The target is a bacterial protein of the NIPSNAP family, possibly a single domain of it, and the binder is an antibody Fv made of a VH and a VL chain.

Target sequence: MLIDIRIYQCKSGMREEFFELYEKYGRGPQTRILGKPYSFVKSIEDPNEFILMWSYEDLADREAKRALMWDDPDWQEYVKHSKALGAVVSQYNKLVETV

Starting design: VH: EVQLQQSGPELVKPGASVKMSCKASGYDLDDYSMHWVKQKPGQGLEWIGYIDTDSTLIKYNEKFKGKATLTSDKSSSTAYMELSSLTSEDSAVYYCARGAPMKYWGQGTLVTVSA VL: DIVMTQSPATLSVTPGDRVSLSCRASQSIKNYVHWYRQKSHESPRLLIKYANKLESGIPSRFSGSGSGSDFTLSINSVEPEDVGVYYCQNSRDTPLTFGSGTKLEIK

The predicted pose of the binder on its target:
Amino acid sequence: MLIDIRIYQCKSGMREEFFELYEKYGRGPQTRILGKPYSFVKSIEDPNEFILMWSYEDLADREAKRALMWDDPDWQEYVKHSKALGAVVSQYNKLVETV
Amino acid sequence: EVQLQQSGPELVKPGASVKMSCKASGYDLDDYSMHWVKQKPGQGLEWIGYIDTDSTLIKYNEKFKGKATLTSDKSSSTAYMELSSLTSEDSAVYYCARGAPMKYWGQGTLVTVSA
Amino acid sequence: DIVMTQSPATLSVTPGDRVSLSCRASQSIKNYVHWYRQKSHESPRLLIKYANKLESGIPSRFSGSGSGSDFTLSINSVEPEDVGVYYCQNSRDTPLTFGSGTKLEIK
């Protein structure tokens, strides 16, 4: 099983505002296409950091599903709102396999 | 509108290196992988490799390891391929194409290796 | 490496003919196969994705079928604009190999 670990950094004080926006516009289309997240967690040490993890069968599955997500009109609407809010300022990603 | 604009043709000497560019517009480079494909005159398509700037994963066809180097620059929305130690076998058109399936293709960069 | 074998190498047809182009993978690739057409002096164009899904903007006379290791691209009624070389591509595992192509000619 392939896991895509996505670590996001928000502007100071904006993580929870981003969660509200994501819940309203992003979670629906993203989970419809990618399925249930492997994990969605927030950092204890950094109030502006959260981690979202997605599972895939393999790299081909990840490529196919991400392409469907980016072509999706509801996802594109979320992206417009997310860019306008500007809460997420950086991300760091790791692809890993279960042992 | 999604577009991939490649750099112009290159006439180079054997043993030299060339670095070509593929500028993406109409989408974010992190959203899809960028693939590179070789086509010698009158011949078929040969997959070179891809770069996925979202995951930082780079994959090469083993045939092109040591020949091709894939990089990208998100700030300029540009992917690059460098070909090293050029020989006449490297004379071809080189395409960039956005992620599998390859829906969007650049116009191709002609590389001619001539003494 | 997964080898993609296309047949026939060349197909000469009359406009209006129904044609089928074959692509066989050396091992199962499920539905991770795409089909492209390349016209002379142009970049390839995606026609069919994931074995049987028609790409937007592609005429409905094009269709794809198959799964596992045997795939077919069909053109229900060939038009003069369909001349070119048709490639299948594995996208299951790297290297993402292309077939050698089928050249479609109109007489």

The site centers on the target's helical residues from Leu59 to Asp71. Around them lie Glu57 and Asp58 in a loop, Lys83 in a helix, and Asp4, Arg6, Gln91, Asn93 and Leu95 in strands. Residues are numbered sequentially along each chain, not by an antibody scheme.

All structures and binding effects here are computed by a model, not measured. Each step mutates the parent, the best design so far, and is compared with it.

Step 1 changes VH Asp52 to Val, VH Leu57 to Arg, and both VL Tyr32 and VL Tyr50 to Leu. VH Asp52 forms a salt bridge with target Arg62, and the other three rest against target Leu59, Ala60 and Ala64, respectively. The variant is predicted to bind far worse. The model cannot place it reliably, so its contacts are unknown. Losing an ion pair or putting a charge beside a leucine could each be costly, but the mutations cannot be judged separately.

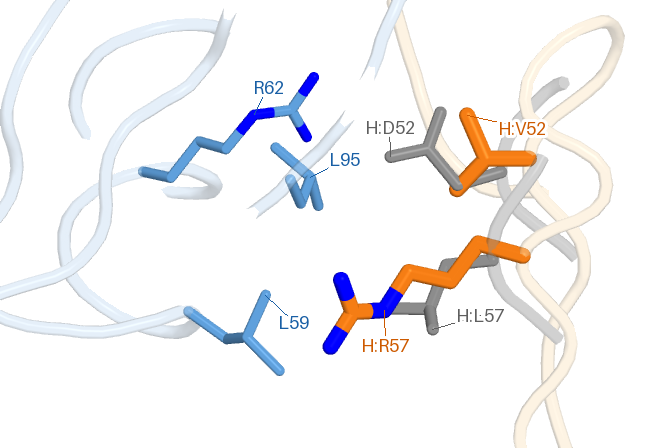
VH Leu57 to Arg and Asp52 to Val, overlaid on the parent's pose near target Leu59, Arg62 and Leu95, with old side chains gray, new ones orange and target residues blue. Throughout, dashed lines are the polar contacts of just the one model drawn; the text follows the consensus of the predictions, so the two can differ.

Step 2 combines VH Tyr32 to Lys, VH Ser55 to Thr, VH Ala100 to Val and VL Tyr32 to Trp. VH Tyr32 lies against target Ala67 and Trp70 and hydrogen-bonds to Asp71. VH Ser55 touches target Leu95, the VH Ala100 backbone bonds to target Glu63, and VL Tyr32 covers target Ala60. The set is computed to be strongly unfavorable, with no dependable pose. One ring disappears and three side chains grow, so lost packing and crowding are both plausible.

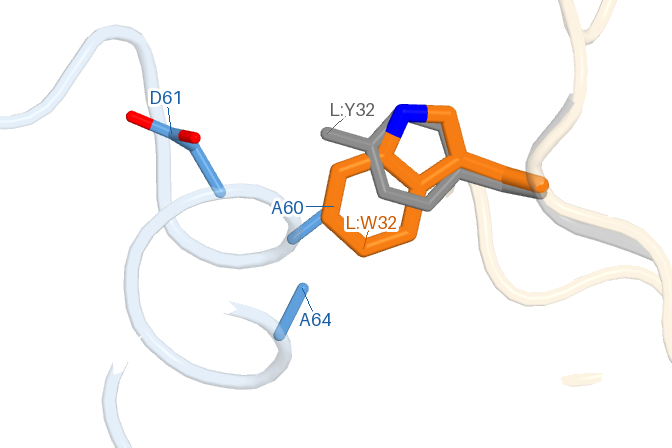
VL Tyr32 to Trp, overlaid on the parent's pose near target Ala60, Asp61 and Ala64.

Step 3 takes VH Ser55 to Arg, VH Leu57 to Phe, VL Tyr32 to Met and VL Arg92 to Ser. The original residues meet target Leu95, Leu59, Ala60 and Asp58, respectively, the last through a salt bridge. By the model, this variant is much less likely to bind. Its placement is uncertain. Serine gives up the ion pair, and the new arginine may be repelled by target Arg62.

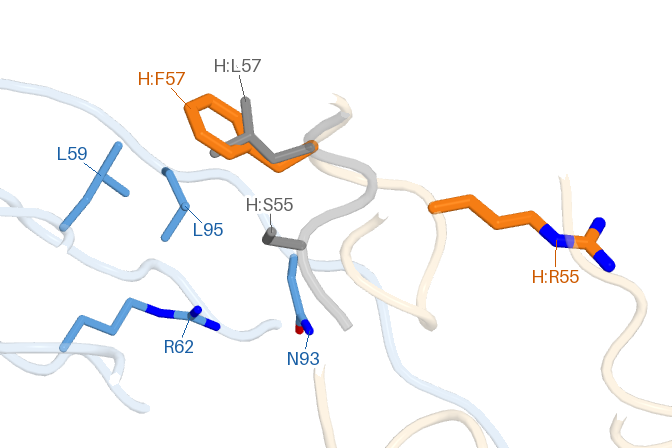
VH Ser55 to Arg and Leu57 to Phe, overlaid on the parent's pose near target Leu59, Arg62, Asn93 and Leu95.

Step 4 changes only VH Tyr32 to Val, replacing the residue that contacts target Ala67, Trp70 and Asp71. Predicted binding is far worse. The valine touches target Arg66 instead, and the pose shifts: VH Leu29 and Asp30 take over target Trp70 from VH Asp31, while VH Asp54 loses its salt bridge with target Arg62. The tyrosine's ring and hydroxyl therefore seem to hold the antibody in register.

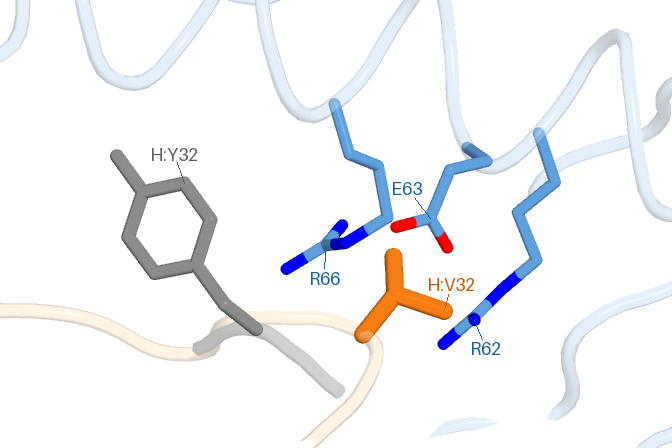
VH Tyr32 to Val, with the parent overlaid on the variant's pose near target Arg62, Glu63 and Arg66.

Step 5 mutates VH Asp54 to Asn, VH Ser55 to Gly, VH Gly99 to Asp and VL Arg92 to Tyr. VH Asp54, although close to target Asp4, forms salt bridges with Arg6, Arg62 and Arg66 and hydrogen bonds with Gln91 and Asn93. The other three meet target Leu95, Glu63 (faintly) and Asp58. The combination is computed to be highly unfavorable and yields no trustworthy complex. Removing two paired charges while adding an acid near target Glu63 probably spoils the electrostatic match.

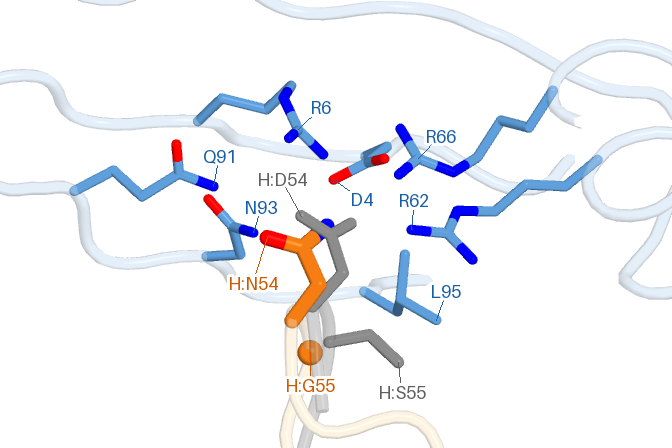
VH Asp54 to Asn and Ser55 to Gly, overlaid on the parent's pose near target Arg6, Arg62, Arg66 and Leu95.

Step 6 changes VH Ser33, which hydrogen-bonds to target Glu63, to Thr. The variant is predicted to bind about as well as the parent, which stays in place. Threonine keeps the bond and adds packing against the glutamate, and VH His35 gains a hydrogen bond to it too. The extra methyl group apparently fits, but more contacts need not mean better predicted binding.

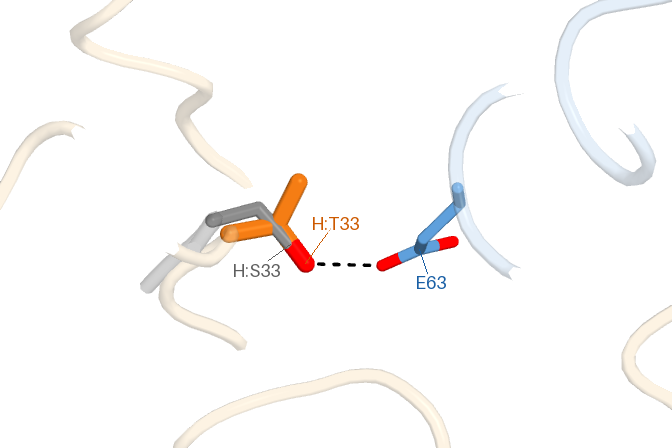
VH Ser33 to Thr beside target Glu63.

Step 7 changes VH Ser33 to Lys, again opposite target Glu63. This design is far less likely to bind, by the model, and has no well-defined pose. Although lysine complements the glutamate's charge, it is probably too long for a space that accepts serine or threonine.

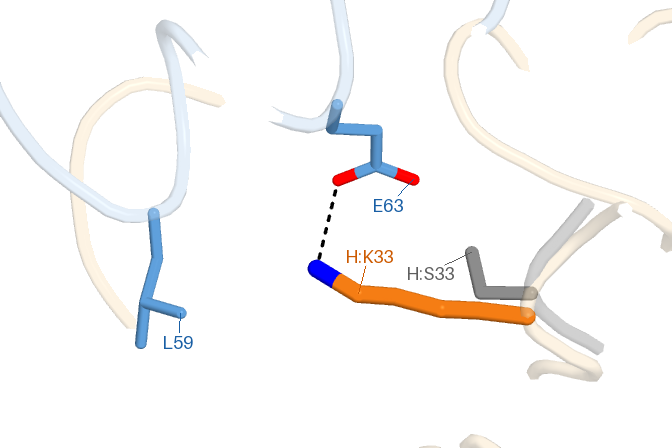
VH Ser33 to Lys near target Leu59 and Glu63.

Step 8 takes VH Ala100, whose backbone hydrogen-bonds to target Glu63, to Arg. The mutation is computed to be very unfavorable. The arginine does form a salt bridge with target Glu63 and presses against it and Ala60, but the backbone bond is gone, as is the bond from VH Asp54 to target Gln91. Its bulk may disturb a close fit that is worth more than the new ion pair.

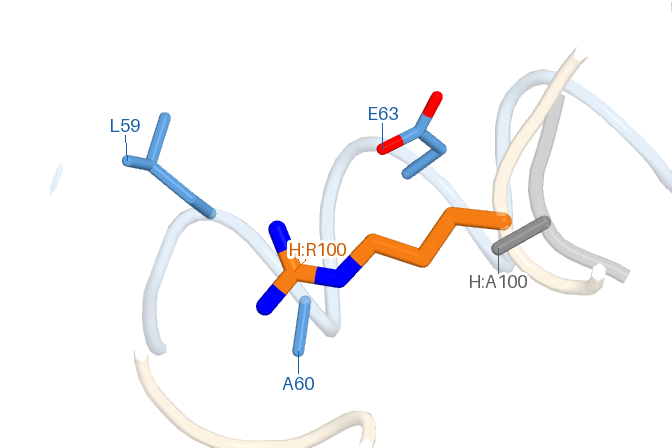
VH Ala100 to Arg near target Leu59, Ala60 and Glu63.

Step 9 changes VH Leu57, which rests on target Leu59, to Trp. The variant is predicted to bind much worse, and the model finds no convincing placement. Both side chains are hydrophobic, so the likely trouble is the size and rigid shape of the indole.

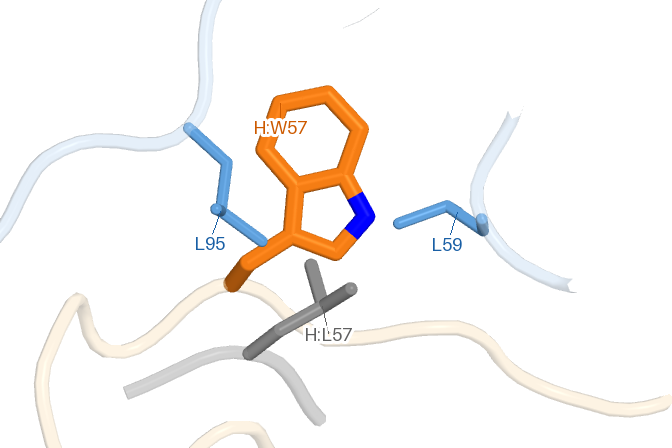
VH Leu57 to Trp near target Leu59 and Leu95.

Step 10 combines VH Asp30 to Glu, VH Tyr50 to Ser, VH Asp54 to Trp and VL Tyr32 to Phe. The VH Asp30 backbone bonds to target Arg66, VH Tyr50 grazes target Leu59, VH Asp54 pairs with the three target arginines, and VL Tyr32 covers target Ala60. The model rates binding as far less likely. No reliable pose emerges. A large neutral ring in the arginine cluster is an obvious suspect, though it is not tested alone.

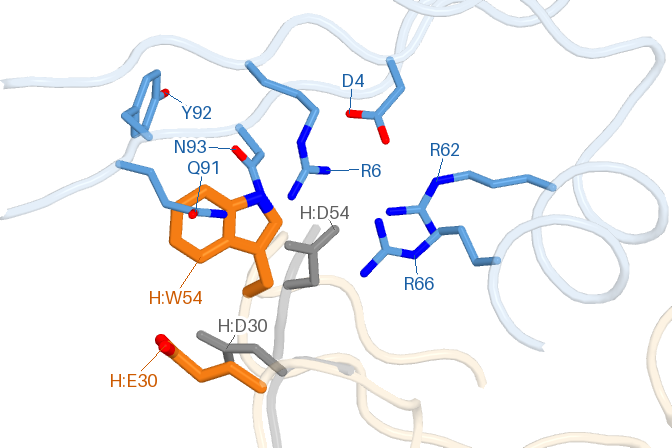
VH Asp54 to Trp and Asp30 to Glu, overlaid on the parent's pose near target Arg6, Arg62, Arg66, Gln91 and Asn93.

Step 11 changes VH Tyr32 to Asn, at the contact with target Ala67, Trp70 and Asp71. Binding is predicted to be far worse, with the pose left undetermined. Asparagine can hydrogen-bond but, like valine and lysine, lacks a ring. Together these variants suggest that the position needs tyrosine's broad packing surface.

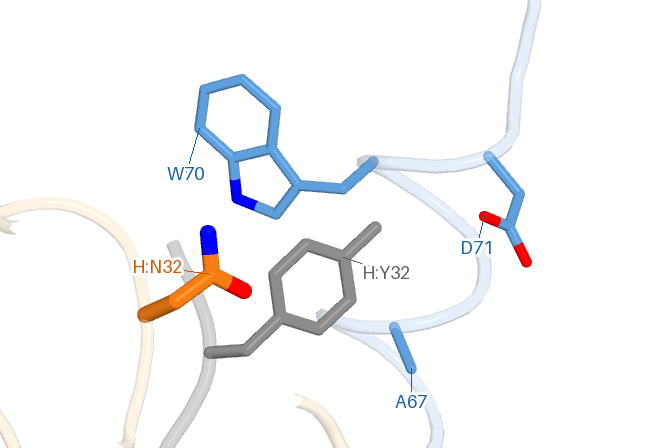
VH Tyr32 to Asn near target Ala67, Trp70 and Asp71.

Step 12 changes VH Asp31, which lies against target Trp70, to Gln. The variant is predicted to bind far better and becomes the parent. Glutamine keeps the tryptophan contact, and nearby VH Asp28 gains a salt bridge with target Lys83. A longer, neutral side chain probably suits the indole better than a carboxylate does, and one less negative charge may help this acidic loop settle.

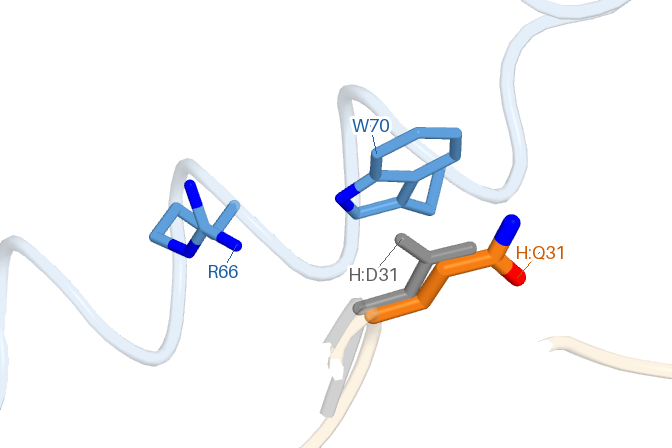
VH Asp31 to Gln near target Arg66 and Trp70.

Step 13 makes VH His35 to Asn, VH Asp54 to Asn, VH Leu57 to Phe and VL Arg92 to Tyr. In the parent these residues brush target Glu63, engage the arginine cluster, touch target Leu59 and pair with target Asp58, respectively. Together they are computed to be strongly unfavorable. VH Asn54 retains only the bond to target Gln91, VL Tyr92 merely skims target Asp58 and Ala60, and VH Asn35 has no lasting contact. VH Phe57 reaches both target Leu59 and Leu95, but VH Ser55 loses Leu95 and VH Asp30 loses its bond to target Arg66. The missing salt bridges probably outweigh any added packing.

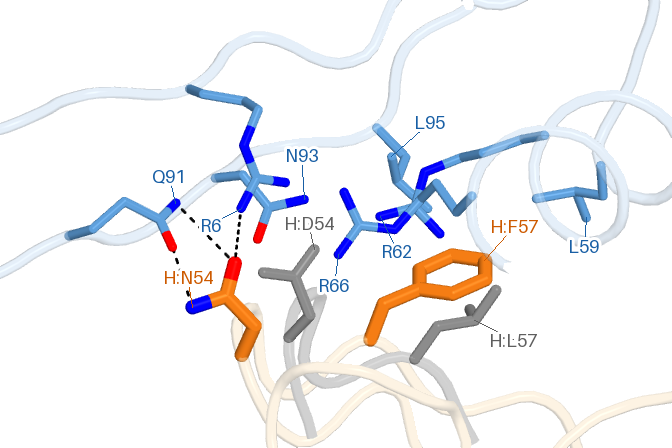
VH Asp54 to Asn and Leu57 to Phe near target Arg6, Leu59, Arg62, Arg66 and Leu95.

Step 14 repeats VH Ser33 to Thr, at the hydrogen bond to target Glu63, now with VH Gln31 present. Predicted binding is essentially unchanged, and the parent is retained. Threonine again keeps the bond and adds packing, which suggests that either small hydroxyl side chain will serve.

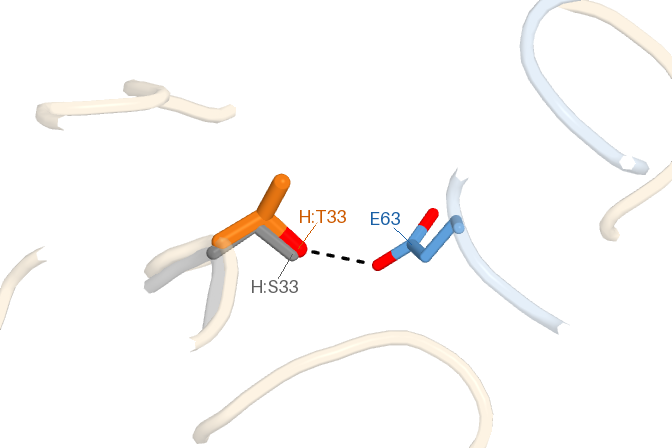
VH Ser33 to Thr beside target Glu63.

Step 15 combines VH Ser33 to Thr, VH Met102 to Ser, VL Lys30 to Arg and VL Arg92 to Lys. VH Ser33 bonds to target Glu63, VH Met102 has no stable target contact, and the two VL residues pair with target Glu57 and Asp58, respectively. The variant is more likely to bind, by the model, and becomes the parent. Both salt bridges survive, VH Thr33 bonds to and packs against target Glu63, and VH Ser102 stays clear of the target. These contacts do not explain the gain. Since the threonine alone makes little difference, the benefit probably involves the other mutations.

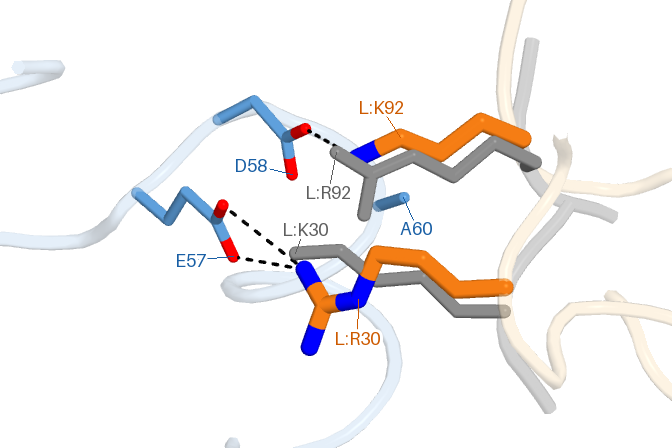
VL Arg92 to Lys and Lys30 to Arg near target Glu57, Asp58 and Ala60.

This design is the best overall, carrying VH Gln31, Thr33 and Ser102 with VL Arg30 and Lys92. Its interface is modelled with confidence, and it is predicted to bind far better than the starting design.

Final design: VH: EVQLQQSGPELVKPGASVKMSCKASGYDLDQYTMHWVKQKPGQGLEWIGYIDTDSTLIKYNEKFKGKATLTSDKSSSTAYMELSSLTSEDSAVYYCARGAPSKYWGQGTLVTVSA VL: DIVMTQSPATLSVTPGDRVSLSCRASQSIRNYVHWYRQKSHESPRLLIKYANKLESGIPSRFSGSGSGSDFTLSINSVEPEDVGVYYCQNSKDTPLTFGSGTKLEIK

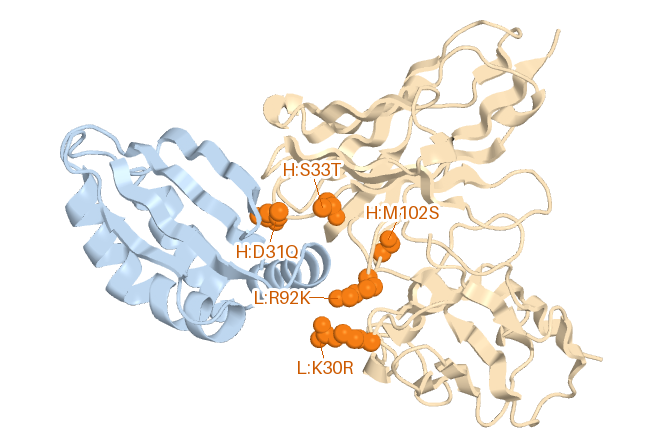
The whole final complex, with the target pale blue, the binder pale orange and side chains that differ from the start as orange spheres.

The predictions favor tyrosine at VH 32 against target Ala67, Trp70 and Asp71, with glutamine rather than aspartate at VH 31 beside Trp70. Opposite target Glu63, they favor serine or threonine at VH 33 and alanine at VH 100. Leucine rather than tryptophan suits VH 57 against target Leu59.

The favored designs also match the target's charges: VH Asp52 and Asp54 face its arginines, VH Asp28 reaches its Lys83, and lysine or arginine at VL 30 and 92 meets its Glu57 and Asp58. They retain VL Tyr32 and Tyr50 over target Ala60 and Ala64. None of these positions is mutated alone, so their individual importance is less certain. The predictions argue against removing the VH Tyr32 ring, neutralizing paired charges, or forcing long basic side chains toward target Glu63, even when they offer a salt bridge.